Researcher: The site on bacterial phosphopantetheine adenylyltransferase sets a partly greasy helical face beside a pocket lined with charged and polar groups. A binder has to cover the first without stranding the second away from water or hydrogen-bond partners.

The target: MRAPKMDTFPRTAVYPGSFDPPTKGHLDVLKRATGLFDRVVVGIGRNPEKDSLFSAEERVKLMNTLRPEGVDVVVEAYEGLTVDFAKKHQAVALIRGFRTMSDVESECRLAIANRTVADLETVLMVAAPEHAFTSSRLIREVVGLGGALDRLRAFVPEEVLDCLAEKQIELQQRMEGS

The starting minibinder, 67 residues long: HRTKAEVRQRLRELQDVLDMLQELMDYMAENPDEYGVDDLEFLQEHFRMIYEYTQELYRETEEELRQ

Modelled complex:
């Protein structure tokens, strides 16, 4: 029988991203991350451009609604360097997911930079097979073009789908009021 | 307590990071359709920020050689 690990020092990871909108793929990574770390801080990166579908506050609210129960998850918007945000939370690692080969090189290079410059490790988590083609961009495009939203149920939780429907109505009203 | 050899090695590492980031940022800007869109704006912004931070760290590290 081995002695237990020293469990009195919680390990925090930061899971940064845009989450615009949050997807089932994002939630899968988050849930799996809570199996590896005692606390996960979801960092909602502020987008200074006006092209986000949801405001940072809306995305924080959505992620808070969707976060897994019974685990220590914090959702917080931030600006500036992700490595500074991670150090603010005393994180031992960043978590990033990847879905496509086009993401792999970029995520690896970002991880190399963060480790070299700030001594911060990155855990790269591959998307589950059923989420490999989930894309927040495609979701935003369907919404922006007034497309039918029922097909998006495969990619987002019902709570997100409801918010997408509301956002689509708002966008159509804005275009008609122009 | 870094030796000058260790400082020079650190400068090479930081320069390699700067070269890597610049090359990727240039490629991403010229080829946005080759990347997953929900991460593209996040990555581009954060590559730029870590690049600028790395430049500052390089300058600070270089000052150690002059002391």

Modeller: The binder presents two helices and the loop between them. Every structure and binding outcome here comes from computation, not experiment.

Researcher: Each round mutates the running best binder. How does predicted affinity change with E13S/V17N/D38W? In the first helix, E13 grazes target T116 and V17 rests on target A113 and T116. Loop residue D38 hydrogen-bonds to the target's S136 backbone.

Modeller: Predicted affinity falls sharply, so the starting design stays. The variant has no reliable placement. A polar group on a greasy patch or a bulky ring in the loop could be responsible.

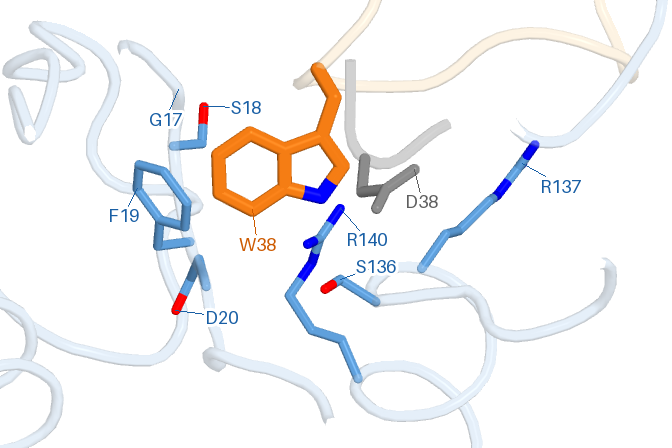
D38W laid onto the earlier pose near target S136, R137 and R140, with the old side chain gray, the new one orange and target residues blue. Here and below, any dashes link polar atoms that lie close in one sampled model; some don't hold up in repeat predictions, and the text doesn't count them.

Researcher: Evaluate L24D/F42L. L24, in the first helix, lies against target S106 and R109. F42, in the second, sits on target P16, G17 and R96.

Modeller: Computed affinity decreases greatly, and the binding geometry is uncertain. Burying a carboxylate and removing an aromatic ring are both plausible costs.

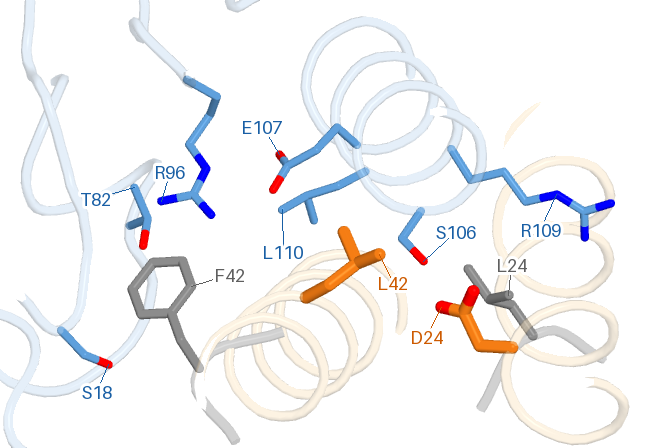
F42L and L24D laid onto the earlier pose, with target R96, S106 and R109.

Researcher: Is R10K/F42Y favourable? R10, in the first helix, hydrogen-bonds to the target's T116 backbone, and F42 occupies the pocket by target P16.

Modeller: No, it is predicted to be unfavourable. Without a dependable pose, I can only suggest that lysine lacks arginine's reach or that the added hydroxyl fits poorly.

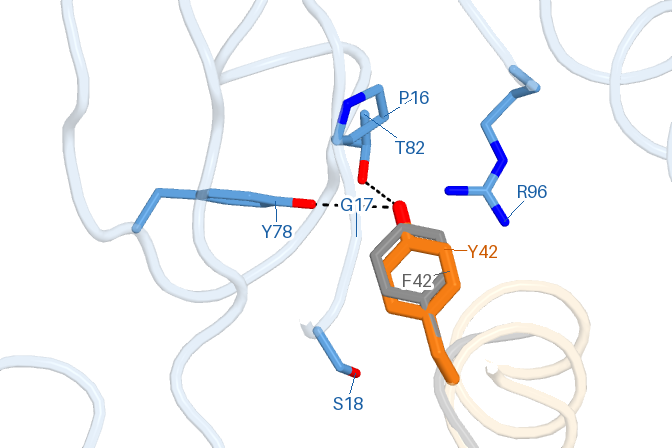
F42Y among target P16, G17, Y78 and R96.

Researcher: How does L24Q/V37G change binding? L24 contacts target S106 and R109, while loop residue V37 leans on target R137.

Modeller: It greatly boosts predicted binding and becomes the running best. Q24 keeps leucine's packing and adds a hydrogen bond to target R109. G37 only skims the target, while binder E41 gains a salt bridge to target K50. Glutamine may suit this polar edge, and glycine may let the loop settle, but their contributions cannot be separated.

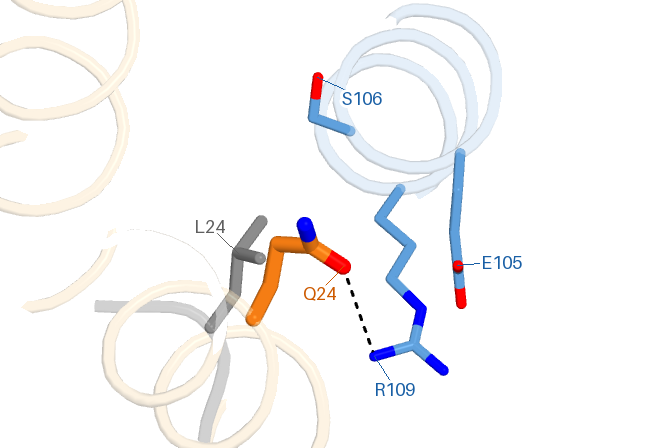
L24Q beside target E105, S106 and R109.

Researcher: With Q24 and G37 carried forward, what would you expect from L43Q/I50W/Y53M in the second helix? L43 lightly touches the target around L110, I50 meets target A113 and V117, and Y53 covers target L81 and V117.

Modeller: Expect much weaker binding. No trustworthy pose emerges. Tryptophan may crowd the hydrophobic patch, while the other mutations could loosen packing around it.

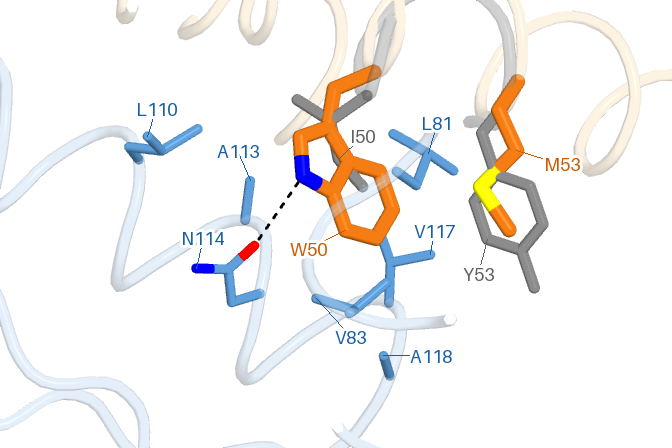
I50W and Y53M near target L81, A113 and V117.

Researcher: Describe the change from Y35N/D39E/I50A. In the loop, Y35 brushes target S102, D103 and S106, and D39 forms a salt bridge with target R96. I50 lies on target A113 and V117.

Modeller: Predicted affinity falls. N35 hydrogen-bonds to target S106, and E39 to target H26 and the S18 backbone, but A50 hardly reaches the surface. The new bonds may not repay the lost packing and charge pairing.

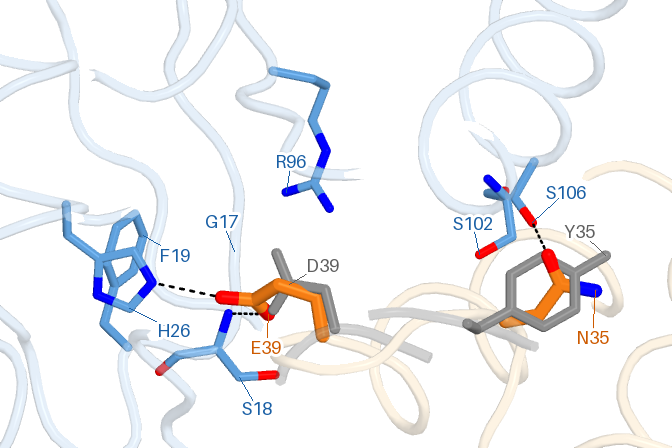
D39E and Y35N with target S18, H26, R96 and S106.

Researcher: What effect does M20E/E41Q have? M20, in the first helix, lies along target R109 and I112. E41, in the second, pairs with target K50.

Modeller: Modelled affinity decreases. E20 makes a backbone hydrogen bond to target R109 but loses methionine's packing, and Q41 gives up the salt bridge. Uncovering the greasy surface of target I112 is one likely cost.

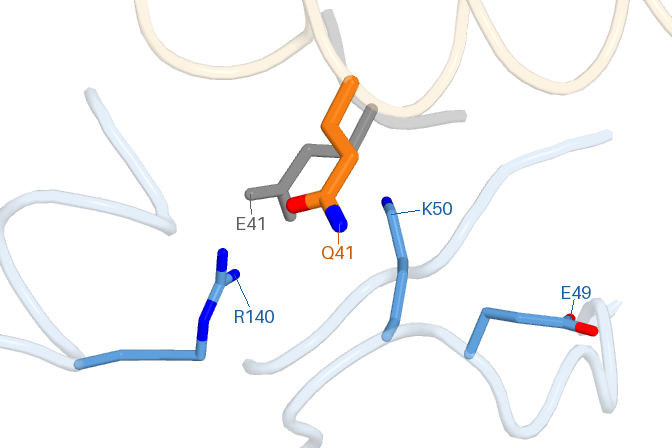
E41Q near target E49, K50 and R140.

Researcher: Would E23Q/E41P be a favourable change? E23, in the first helix, forms a salt bridge with target R109, as E41 does with target K50.

Modeller: It is predicted to be neutral, and the running best stays. Both bridges vanish, while binder D38, H46 and I50 pick up contacts with target S136, Y78 and L81, respectively. These bridges seem dispensable or easily offset, which casts more suspicion on M20E in the previous round.

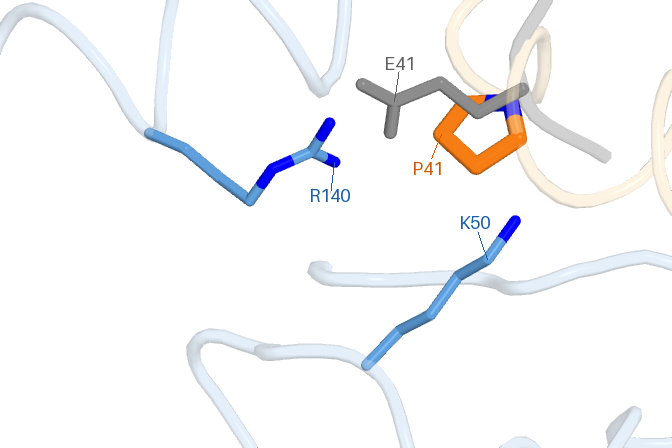
E41P near target K50 and R140.

Researcher: What does R10Q/E34V do to binding? R10 bonds to the target's T116 backbone, and loop residue E34 just reaches target S102.

Modeller: It erodes predicted binding. V34 settles against target S102, but Q10 has no lasting contact. Losing arginine's long hydrogen-bond donor may outweigh that extra packing.

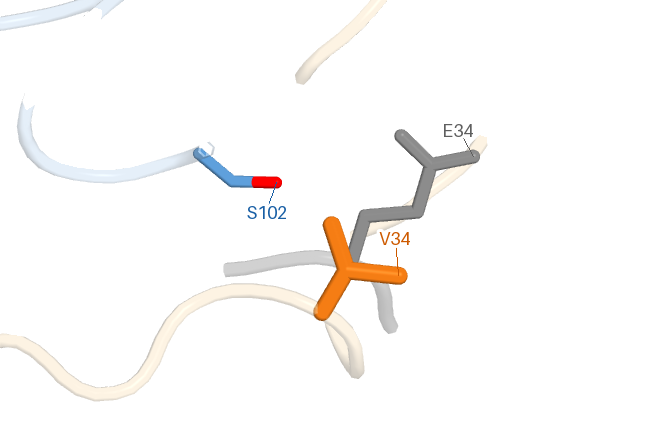
E34V beside target S102.

Researcher: What should I expect from L40D/M49N in the second helix? L40 has no stable target contact, and M49 rests on target G80.

Modeller: Expect roughly unchanged binding, so neither is kept. D40 forms salt bridges with target R137 and R140, while N49 only grazes target G80 and L81. Bonds to target K50, T82 and R99 disappear elsewhere, so gains and losses may cancel.

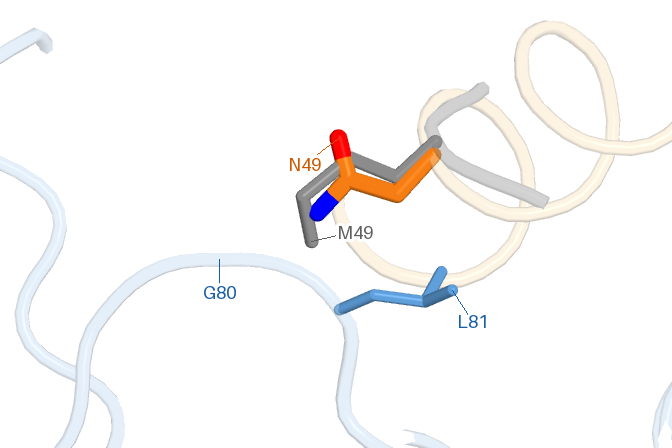
M49N beside target G80 and L81.

Researcher: How does affinity respond to E41Q/F42L/M49K? E41 pairs with target K50, F42 covers target P16, G17 and R96, and M49 touches target G80.

Modeller: Predicted affinity falls. K49 still lies on target G80, and Q41 merely brushes target D51. L42 contacts target G17 and S18 but loses P16 and R96. Since binder positions 41 and 49 also change in neutral rounds, the missing ring is the likeliest cause.

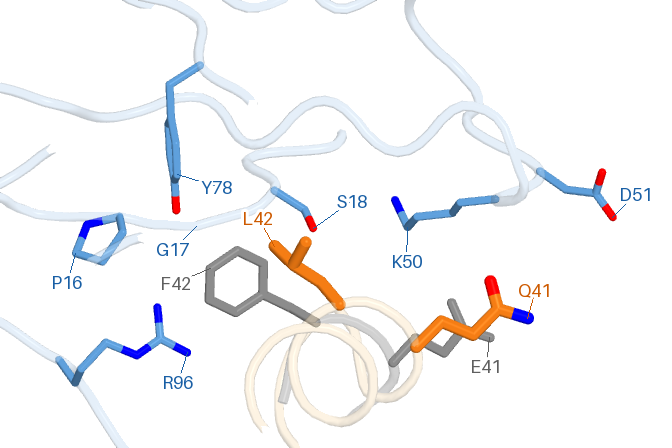
F42L and E41Q with target P16, G17, K50 and R96.

Researcher: Evaluate D38E/H46D/F47Y. D38 hydrogen-bonds to target H26 and rests on target S136. In the second helix, H46 bonds to target T82, and F47 lies over target S106, R109 and L110.

Modeller: Computed affinity increases, making this the running best. E38 preserves its predecessor's contacts, and D46 keeps the bond to target T82 while touching target L110. Y47 adds hydrogen bonds to the target backbone at S106 and L110 and still packs there. A ring that also bonds may explain the gain, though no mutation is isolated. The salt bridge from binder E41 to target K50 is lost.

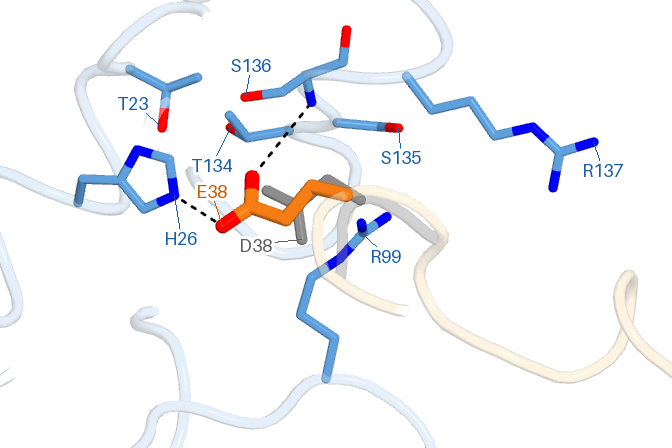
D38E with target H26, R99 and S136.

Researcher: Carrying those three forward, is R10H/M28E/F42E favourable? R10 bonds to the target's T116 backbone, M28 in the first helix skims target S106, and F42 nestles among target P16, G17, Y78 and R96.

Modeller: No, the prediction is strongly unfavourable, with no credible bound arrangement. Putting a charge where the ring sits probably carries a desolvation cost, and histidine may be too short to replace arginine.

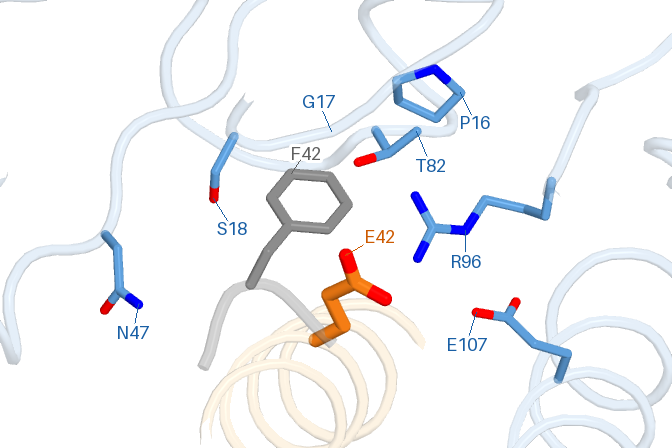
F42E laid onto the earlier pose, with target P16, G17 and R96.

Researcher: Explain how E38S/F42S/D46N changes binding. E38 contacts target H26 and S136, F42 fills the pocket by target P16, and D46 contacts target T82 and L110.

Modeller: It erodes modelled binding. S38 hydrogen-bonds to target D103 and S42 to target S18, while N46 retains only faint contact. A small hydroxyl probably cannot make up for the ring's buried surface.

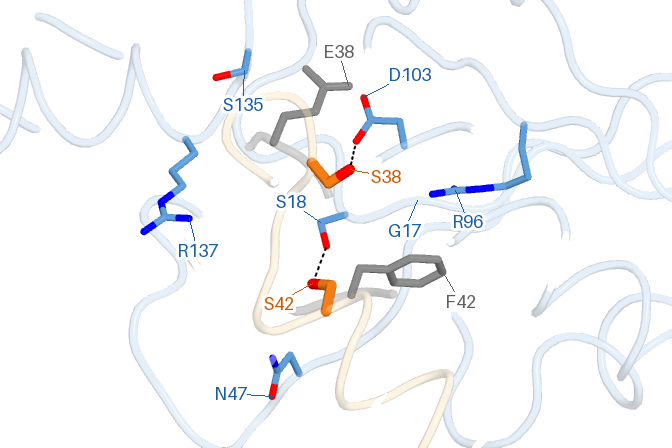
E38S and F42S with target S18, R96 and D103.

Researcher: What would you expect of L21M/E38Q? L21, in the first helix, sits on target A113, and E38 bonds to target H26.

Modeller: Expect about the same binding, leaving the running best in place. M21 still covers target A113, and Q38 turns to lie on target D103 and bond to target E107. The loop seems able to trade polar partners.

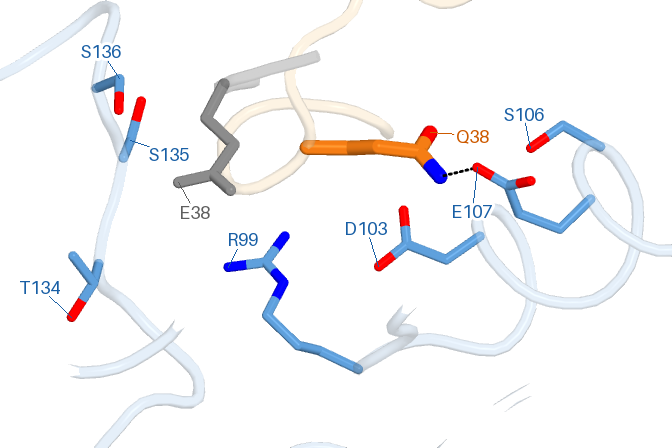
E38Q with target D103, E107 and S136.

Researcher: Describe the change from D33R/E34Q/E38H, all in the loop. D33 grazes target R137, E34 hydrogen-bonds to target T100 and S102, and E38 to target H26.

Modeller: Predicted affinity holds steady, and nothing is carried forward. R33 finds no lasting partner and Q34 scarcely meets target S102. H38 engages target D103 and E107, and binder D39 bonds to target S18, which may offset the losses.

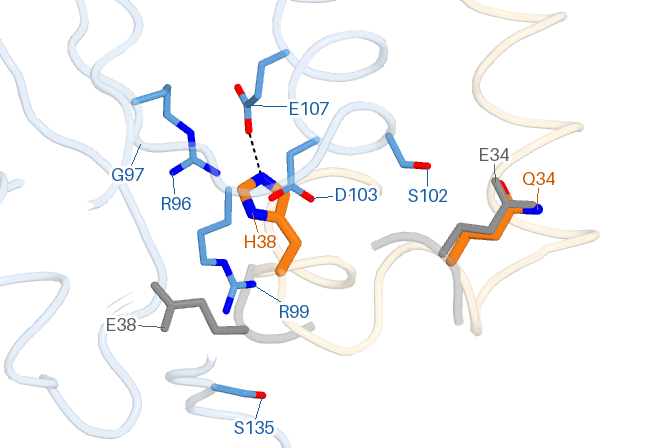
E38H and E34Q with target S102, D103 and E107.

Researcher: Assess M20D/D39Y/I50L. M20 spans target R109, I112 and A113, D39 lightly touches target S18 and R96, and I50 rests on target V117.

Modeller: Computed affinity decreases. D20 forms a salt bridge with target R109, Y39 engages target D103 and E107, and L50 shifts to target L81 and A113. As with M20E, a polar contact may be poor compensation for methionine's packing, though the other mutations could contribute.

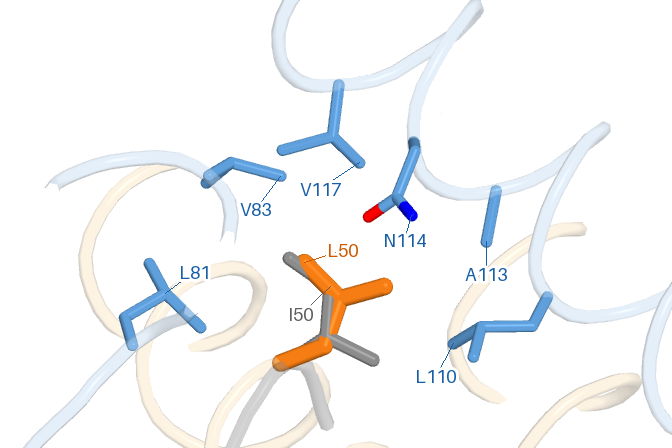
I50L with target L81, A113 and V117.

Researcher: Which design is best overall?

Modeller: The one carrying L24Q/V37G/D38E/H46D/F47Y. Its predicted binding is far better than the starting design's, and its interface is modelled with confidence.

Its sequence: HRTKAEVRQRLRELQDVLDMLQEQMDYMAENPDEYGGEDLEFLQEDYRMIYEYTQELYRETEEELRQ

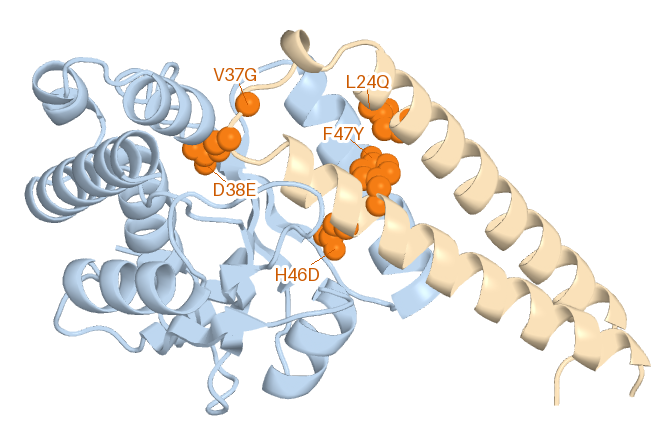
The whole final complex, with the target pale blue, the binder pale orange and side chains that differ from the start as orange spheres.

Researcher: So what does this target want from a binder?

Modeller: The predictions favour a hydrophobic core with hydrogen bonds at its edges, though grouped mutations make each position's role an inference. Binder V17, M20 and L21 supply nonpolar cover around target A113, and binder I50, Y53, T54 and L57 gather around target V117. Phenylalanine suits binder position 42, in the pocket by target P16: every round replacing it, even with tyrosine, lowers predicted affinity. So does every round replacing binder R10, M20, D39 or I50.

At the edges, the predictions favour binder R10 reaching the target's T116 backbone, Q24 and Y47 combining packing with hydrogen bonds, and D46 bonding to target T82. The loop does well with glycine at 37 and accepts glutamate, glutamine or histidine at 38. Avoid acids at binder position 20, shrinking or enlarging I50, and giving up core packing for a salt bridge.